# Mutating an antibody Fv against a Bacillales transcriptional repressor

Target repressor: MDDHIVSVTQQVKHLGKRLTIQRRAVLLLMLTTRKFYTAKDIYHALKNEMPNITLSTVYTSLRFFVKMGIFKEHVHHDSPNQFECVVTMDEIQLPEVI

Starting Fv (heavy chain H: and light chain L:, each numbered sequentially): VH: QVQLVQSGAEVQKPGASVKVSCKASGYTFLGEEINWVRQATGQGLEWMGWMFPNNGNTGYAQKFQGRVTLTRNTSISTAYMELTSLRSEDTAVYYCATGIESPEDDYDRLTYWGQGTLVTVSS VL: DIQLTQSPSSLSASVGDSVTITCRASQGSYGLLAWYQQRPGKVPEVLIYADDKLQSGVPSRFSGSGSGTDFTLTISSLQPEDVATYYCQKDDFVTWTFGQGTRLEIK

Predicted complex (target, then binder):
């Protein structure tokens, strides 16, 4: 668990970005549950420990990780989209071109 | 200073393809998505898609799905937009654009634009 | 993809007037709305982002408001340099959409 967060944190720093407290919380939740979550599920799971978190912040965090290939979006016809963590350990993202 | 420099104007025939380049400098190329937006003469802005240089992931507007391909060459900090099966309606100026995220400002918006590349499709 | 419809499509006003441009999304989303200005012959520039935040360097006579499906750009005390086409833009998670634009002319 902690090794994956360290790896993602290193990857994010390598891109000149920072893993914010909100992004870290979303990542940790998704790593620990290994479940398919909607944005609302994630918001409700985090809001007690992070009372200032908003659904918009959850969406921007999800977008960040989907864009990076760490999360995957599952589009559903008649229900809210779900998200899962696909832990890449980032050799696929950075050096895998060779 | 952030700069996006695009390749020069293109003239193409219907049915052909075009590939526009966008060379980025002044920021961490791998860390910010490149968006492509086009504008026909006297018309509005039309978003085409995004590409994330770190991993090559893309998202496309439904209208362009199947005809547009967004790629990059990370060694020269360059993004590419290829549009196939060209028609006269594809005559437009094509822009690359990006935003730069910081810890204090992580809101997505297109603050930096290339100069635009005119693509003319005529028989 | 959501659709953004701006109203009016064009308008003409005098220096010093206040004008309002609206942008309506075809459906609600949690994405944030931005407003862009494109002066004749220029590339677009950000005016407003995240629904109501003023981009650095943009005059305070520009303001954004709204939520859900209905958004408004207000320009108070129009200046001659405000001749431009104005676009709203909204993300719907990983896709983006521009409105069709509003052309503003100064009488």
């Amino acid at each position: 668990m902690d090794d994956h967060i360290v790896s993602v944190t290193q990857q994010v720093k390598h891109l000149g970005k920072r893993l914010t407290i909100q992004r870290r919380a979303v990542l940790l939740l998704m790593l620990t549950t290994r479940k398919f979550y909607t944005a609302k599920d994630i918001y409700h799971a985090l809001k007690n420990e992070m009372p200032n978190i908003t659904l918009s912040t959850v969406y921007t965090s999800l977008r960040f990780f989907v864009k990076m290939g760490i999360f995957k979006e599952h589009v559903h016809h008649d229900s809210p989209n779900q998200f899962e963590c696909v832990v890449t350990m980032d050799e696929i993202q950075l050096p895998e071109v060779i | 200073q952030v700069q996006l420099v695009q390749s020069g104007a293109e003239v193409q025939k219907p049915g052909a393809s075009v590939k526009v380049s966008c060379k980025a400098s002044g920021y961490t190329f791998l860390g910010e998505e490149i968006n492509w937006v086009r504008q026909a003469t006297g018309q509005g802005l039309e978003w085409m898609g995004w590409m994330f240089p770190n991993n090559g992931n893309t998202g496309y507007a439904q209208k362009f799905q199947g005809r547009v391909t967004l790629t990059r060459n990370t060694s020269i900090s360059t993004a590419y937009m290829e549009l196939t099966s060209l028609r006269s309606e594809d005559t437009a100026v094509y822009y690359c654009a990006t935003g730069i995220e910081s810890p204090e400002d992580d809101y997505d918006r297109l603050t930096y634009w290339g100069q635009g590349t005119l693509v003319t499709v005529s028989s | 993809d959501i659709q953004l419809t701006q109203s009016p499509s064009s308008l003409s006003a005098s220096v010093g007037d206040s004008v309002t441009i609206t942008c309506r999304a075809s459906q609600g989303s949690y994405g944030l709305l931005a407003w862009y200005q494109q002066r004749p012959g220029k590339v677009p520039e950000v005016l407003i982002y995240a629904d109501d935040k003023l981009q650095s360097g943009v005059p305070s006579r520009f303001s954004g408001s709204g939520s859900g499906t209905d958004f408004t750009l207000t320009i108070s005390s129009l200046q001659p340099e405000d001749v431009a086409t104005y676009y709203c833009q909204k993300d719907d998670f990983v896709t983006w959409t521009f409105g069709q634009g509003t052309r503003l002319e100064i009488k």

All structures and binding changes were predicted by computation, not measured.

## H:N57W/L:Y30W

In terms of predicted binding, H:N57W/L:Y30W was a large step backward from the starting template. H:Asn57 (CDR-H2) had hydrogen-bonded to the backbone of target Lys67, and L:Tyr30 (CDR-L1) had packed against Leu55 and Tyr59. Tryptophan may have been too bulky at either site, but no reliable pose emerged.

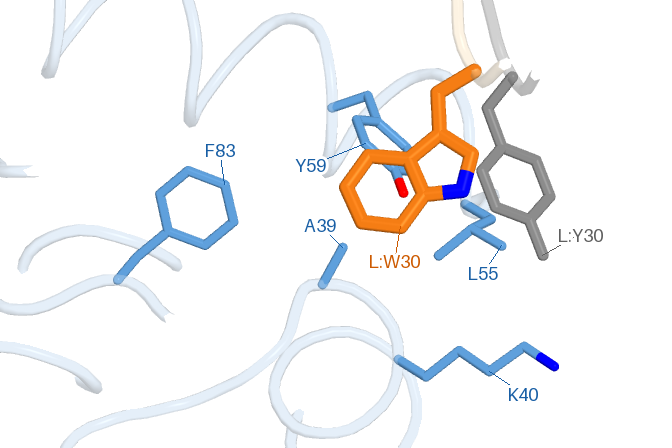
L:Y30W overlaid on the template's pose near Leu55 and Tyr59, with the old side chain gray, the new orange and target residues blue. Only one of the repeated predictions is pictured each time, with dashes for its possible hydrogen bonds; the discussion ignores those that don't recur across predictions.

## H:N57Q/H:D108Y

H:N57Q/H:D108Y was likely neutral for binding. The longer H:Gln57 bonded to the backbone of Val66 instead of Lys67. In CDR-H3, H:Tyr108 replaced a salt bridge to Arg63 with packing, suggesting that a charge was not essential here.

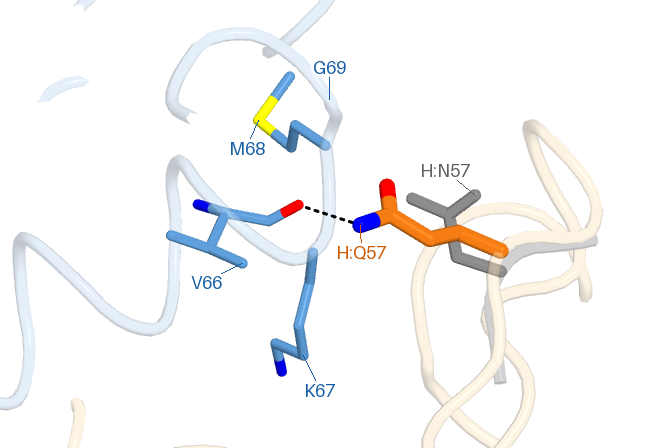
H:N57Q beside Val66, Lys67, Met68 and Gly69.

## H:F52T/L:F93H

Following H:F52T/L:F93H, predicted binding was sharply reduced. H:Phe52 (CDR-H2) had rested on Lys67 and Met68, while L:Phe93 (CDR-L3) had contacted Tyr59, Leu62, Arg63, Val66, Glu73 and Phe83. The variant could not be placed with confidence; smaller, more polar residues probably suited these largely hydrophobic surfaces poorly.

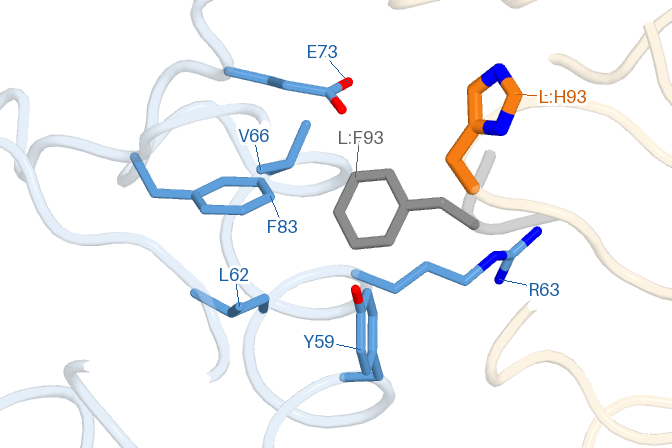
L:F93H overlaid on the template's pose near Tyr59, Leu62, Val66 and Phe83.

## H:G31N/H:E33Y

With H:G31N/H:E33Y, the modelled binder gripped the target worse. In CDR-H1, the H:Gly31 backbone had bonded to Lys17, and H:Glu33 had formed salt bridges with Arg63 and Lys67. The new pose was uncertain, but losing the acid was a plausible cause.

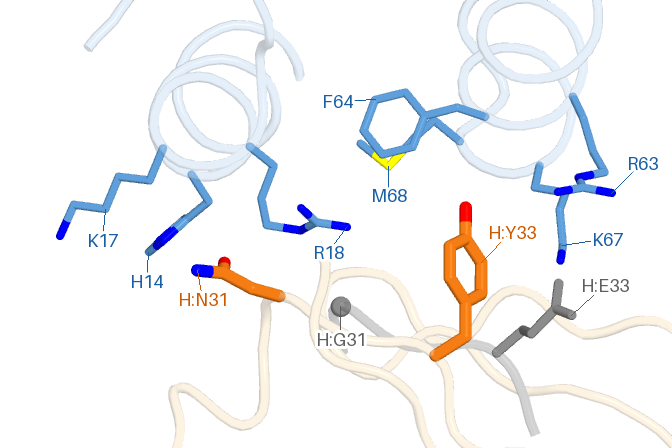
H:G31N and H:E33Y with Lys17, Arg63 and Lys67.

## H:T28S/L:Y30Q

For predicted binding, H:T28S/L:Y30Q was neither a gain nor a loss. Lacking threonine's methyl group, H:Ser28 (CDR-H1) only grazed Leu15. L:Gln30 kept the packing on Tyr59 but lost Leu55, so neither weakened contact appeared critical.

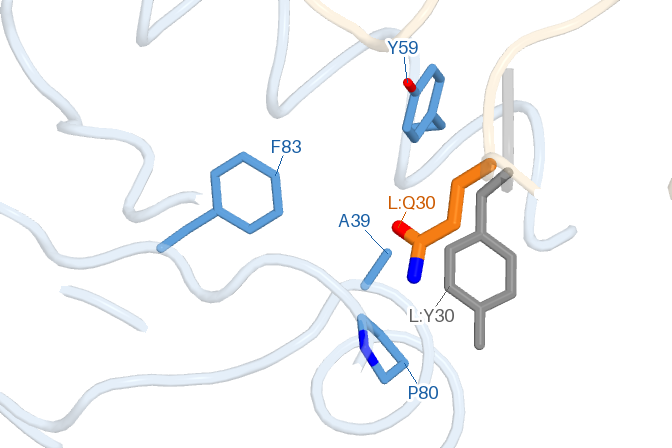
L:Y30Q near Tyr59 and Phe83, with the template overlaid on the new pose.

## H:L30W/H:N55I

H:L30W/H:N55I was expected to be neutral for binding. H:Leu30 (CDR-H1) had only brushed Leu15, whereas tryptophan packed on His14. In CDR-H2, isoleucine could not reproduce the hydrogen bonds from H:Asn55 to the Lys67 and Met68 backbone. The pose shifted, and H:Gly31 and H:Glu32 exchanged Lys17 for Arg18, perhaps offsetting the losses.

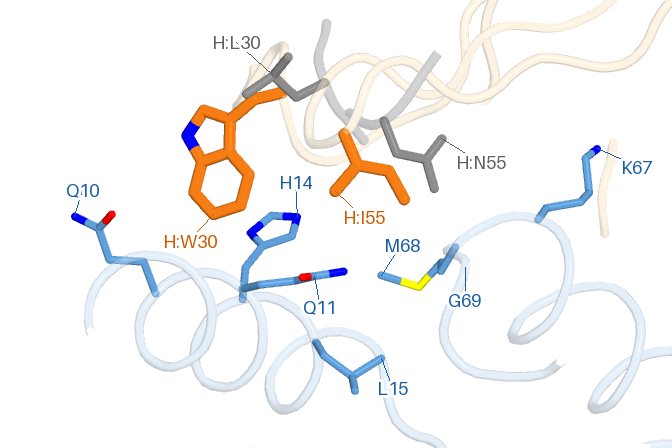
H:L30W and H:N55I with His14, Leu15, Lys67 and Met68.

## H:F52Y/H:N57L

After H:F52Y/H:N57L, predicted binding was reduced. Tyrosine added a hydroxyl to the ring that had packed on Lys67 and Met68, and leucine removed the amide that had bonded to the Lys67 backbone. Without a dependable pose, either could have been responsible.

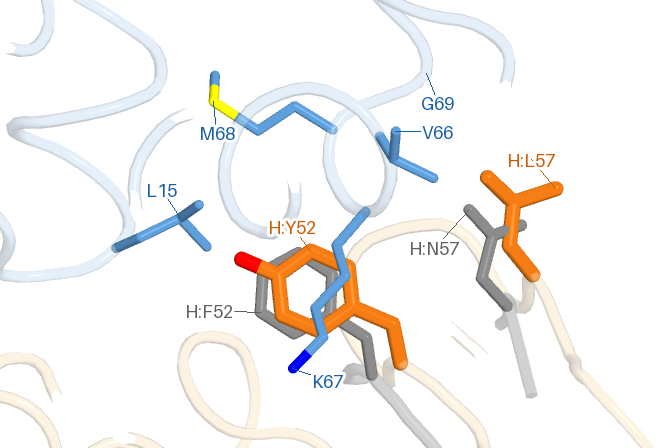
H:F52Y and H:N57L near Leu15, Lys67 and Met68.

## H:F52L/L:F93I

With H:F52L/L:F93I, the modelled grip was about the same. Both aliphatic residues kept the packing partners of the rings they replaced, although L:Ile93 lacked the earlier backbone hydrogen bond to Arg63. Hydrophobic character seemed to matter more than aromaticity.

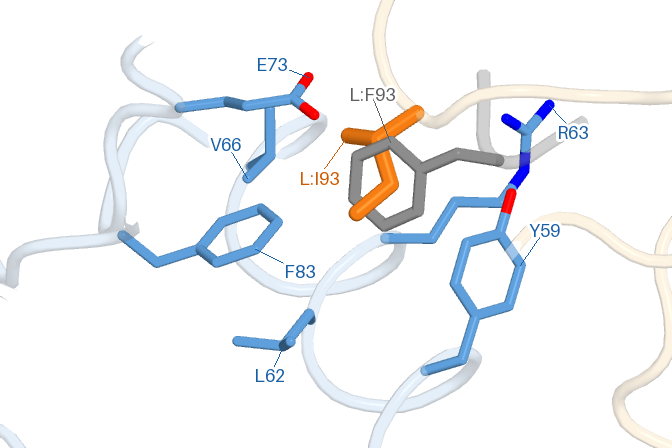
L:F93I among Tyr59, Leu62, Arg63, Val66, Glu73 and Phe83.

## H:E33L/L:Y30K

In predicted binding, H:E33L/L:Y30K was a step backward. Leucine could not form the salt bridges of H:Glu33 with Arg63 and Lys67, while lysine put a charge where tyrosine had packed on Leu55 and Tyr59. No trustworthy pose resulted, but this second loss on replacing H:Glu33 suggested that the acid mattered.

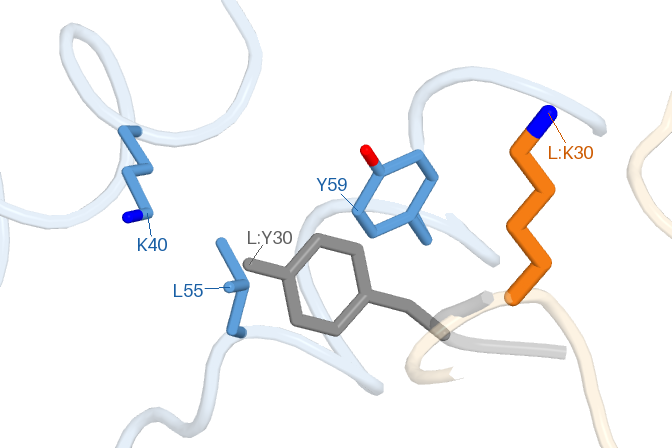
L:Y30K overlaid on the template's pose near Lys40, Leu55 and Tyr59.

## H:L30I/L:F93I

H:L30I/L:F93I was likely beneficial for binding and became the template. Where leucine had made only glancing contact, the β-branched H:Ile30 packed on His14 and Leu15. L:Ile93 lost Leu62 but kept its other partners, and both it and L:Asp91 gained backbone hydrogen bonds to Tyr59. These gains apparently outweighed the loss of the salt bridge between H:Glu33 and Lys67, though neither mutation was tested alone.

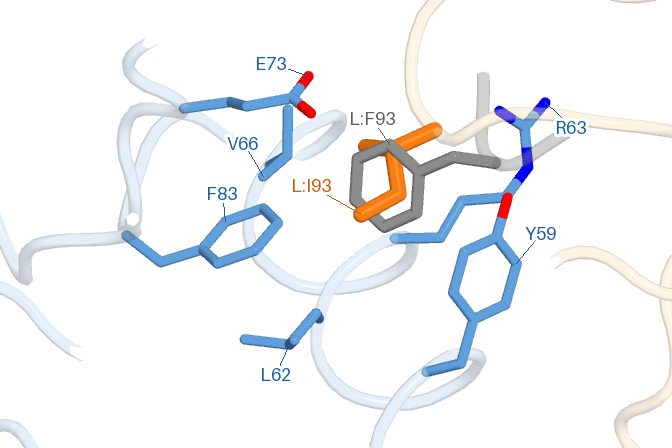
L:F93I with Tyr59, Arg63, Val66 and Phe83.

## H:I30T/L:Y30D

Following H:I30T/L:Y30D, predicted binding fell below that of the new template. H:Thr30 lost His14 and scarcely reached Leu15. L:Asp30 kept Leu55 and Tyr59, exchanged Ala39 for Lys40 and added a backbone hydrogen bond to Tyr59. Reduced hydrophobic surface at either position could explain the decline.

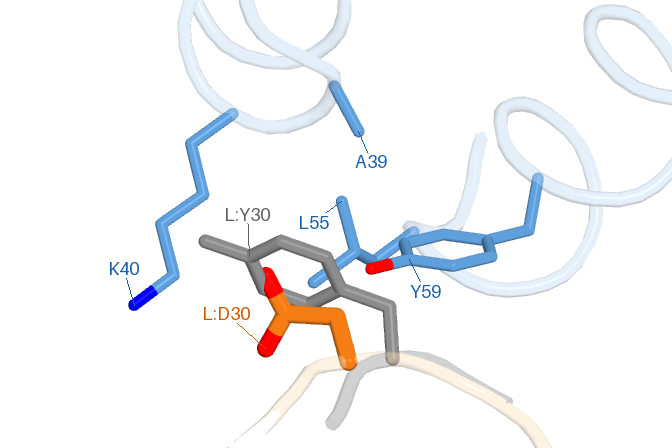
L:Y30D near Ala39, Lys40, Leu55 and Tyr59.

## H:I30T/L:W96Y

With H:I30T/L:W96Y, the binder was predicted to grip far worse. Threonine again replaced the isoleucine that packed on His14 and Leu15, and a smaller ring replaced L:Trp96 (CDR-L3), which had lain against Arg63. The pose was too uncertain to interpret, although both variants carrying H:Thr30 had now lost ground.

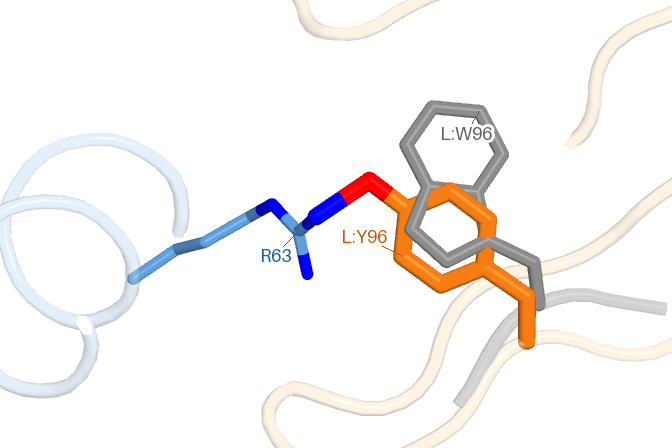
L:W96Y beside Arg63.

## H:N54Y/H:E104R

In terms of predicted binding, H:N54Y/H:E104R was an improvement and became the template. H:Asn54 (CDR-H2) had packed only on Leu15, whereas the larger tyrosine also covered His14, a plausible source of the gain. Neither glutamate nor arginine at H:104 (CDR-H3) touched the target consistently, so contacts did not reveal that mutation's role.

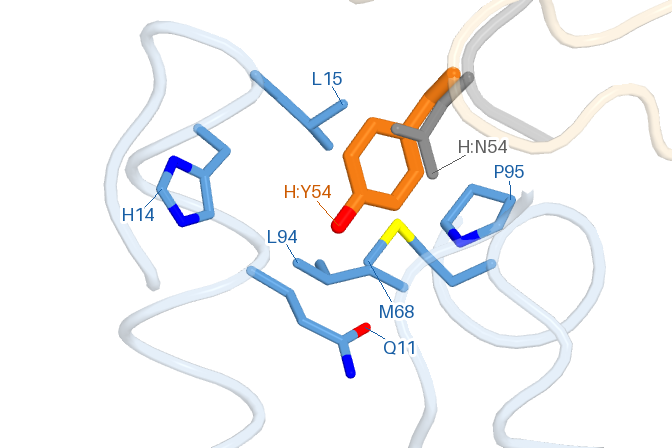
H:N54Y with Gln11, His14, Leu15 and Met68.

## H:G31Q/H:D108P

H:G31Q/H:D108P was predicted to be highly beneficial for binding, and both mutations were carried forward. Glycine had offered only a backbone bond to Lys17; glutamine packed on that residue and hydrogen-bonded to the backbone of Leu15 and Gly16. H:Pro108 gave up the salt bridge to Arg63 but still packed against it, possibly stiffening CDR-H3. Meanwhile, H:Tyr54 gained packing on Met68 and hydrogen bonds to His14 and the Gln11 backbone. The benefit could not be assigned to one mutation.

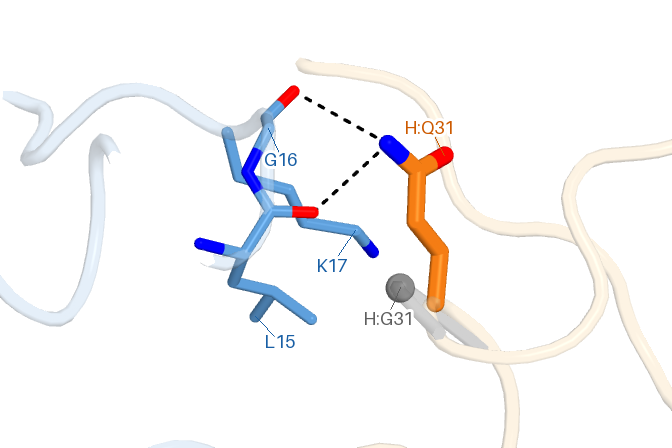
H:G31Q with Leu15, Gly16 and Lys17.

## L:L32M/L:I93F

After L:L32M/L:I93F, predicted binding was essentially unaltered, and the template was kept. L:Met32 (CDR-L1) packed on Tyr59 as leucine had. L:Phe93, however, left the patch around Tyr59 and Phe83 that isoleucine had occupied, only skimming Glu73 and Asn81. The contacts did not explain why this cost so little.

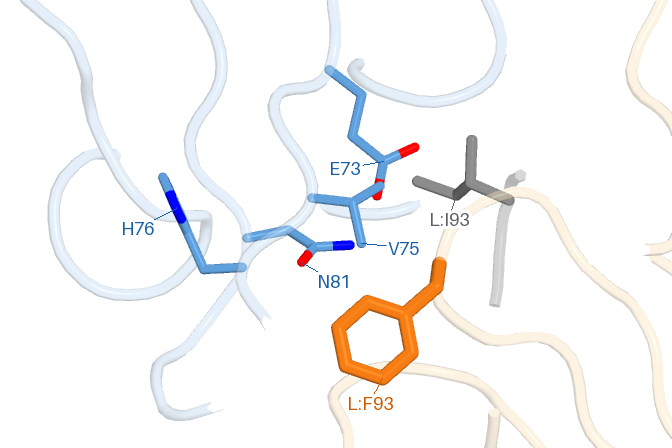
L:I93F near Glu73 and Asn81, with the template overlaid on the new pose.

## H:W50L/L:D91N

With H:W50L/L:D91N, the modelled grip weakened. H:Trp50 (CDR-H2) had packed on Lys67, with which the smaller leucine kept no lasting contact. In CDR-L3, the uncharged L:Asn91 retained a backbone hydrogen bond to Tyr59 but lost aspartate's second bond to it and the salt bridge with Arg63. Either loss could have contributed.

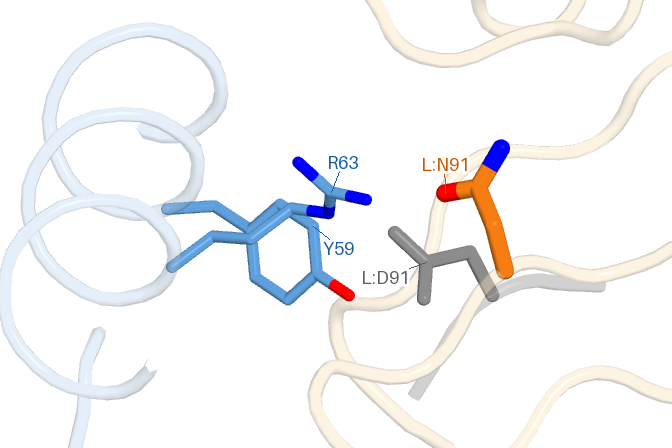
L:D91N beside Tyr59 and Arg63.

## H:F52L/H:Y107I

For predicted binding, H:F52L/H:Y107I was a step backward. H:Phe52 had spanned Leu15, Lys67 and Met68, but leucine reached only Met68. H:Ile107 (CDR-H3) lost tyrosine's packing on Thr60, and H:Ile30 and H:Gln31 also shed contacts. Since H:Leu52 had been tolerated earlier, the cost probably arose from H:Y107I or from the changed surroundings of H:52.

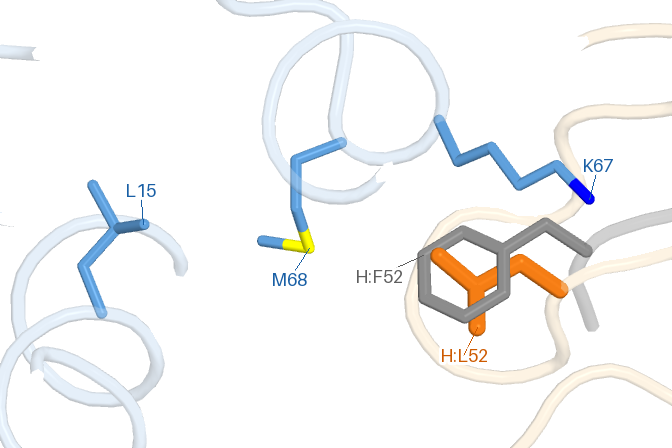
H:F52L with Leu15, Lys67 and Met68.

## What the predictions favored

The best design combined H:L30I/H:G31Q/H:N54Y/H:E104R/H:D108P/L:F93I. Its modelled interface was confident, and its predicted binding far exceeded that of the starting Fv.

Final sequence: VH: QVQLVQSGAEVQKPGASVKVSCKASGYTFIQEEINWVRQATGQGLEWMGWMFPYNGNTGYAQKFQGRVTLTRNTSISTAYMELTSLRSEDTAVYYCATGIESPRDDYPRLTYWGQGTLVTVSS VL: DIQLTQSPSSLSASVGDSVTITCRASQGSYGLLAWYQQRPGKVPEVLIYADDKLQSGVPSRFSGSGSGTDFTLTISSLQPEDVATYYCQKDDIVTWTFGQGTRLEIK

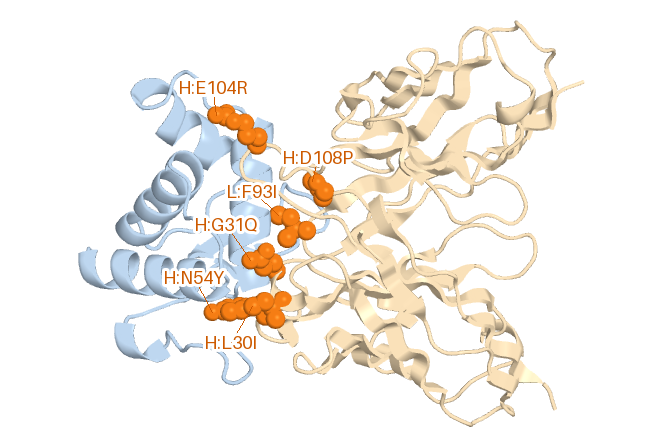
The final complex, with the target pale blue, the binder pale orange and mutated side chains as orange spheres.

Because mutations came in pairs, individual preferences remained inferences. The predictions favored covering two largely hydrophobic target surfaces. Around His14, Leu15 and Met68, they preferred isoleucine at H:30, tyrosine at H:54 and a large nonpolar residue at H:52, with H:Trp50 on nearby Lys67. Around Tyr59, Leu62, Val66 and Phe83, they favored a hydrophobic residue at L:93, with L:Tyr30 and L:Leu32 flanking Tyr59 and H:Tyr107 on Thr60.

Polar groups completed the modelled interface. Exposed target backbone suited amides: H:Gln31 at Leu15 and Gly16, and H:Asn55 and H:Asn57 at Lys67 and Met68. The basic residues Lys17, Arg23, Arg63 and Lys67 were met by H:Glu32, H:Glu33, H:Glu101, H:Asp106 and L:Asp91, whereas the acid at H:108 was dispensable.

The predictions argued against removing the acids at H:33 or L:91, placing small or polar residues at H:30, H:52 or L:93, and shrinking the aromatics at H:50, H:107 or L:96. They also disfavored variants with tryptophan or leucine at H:57, or with tryptophan or a charge at L:30.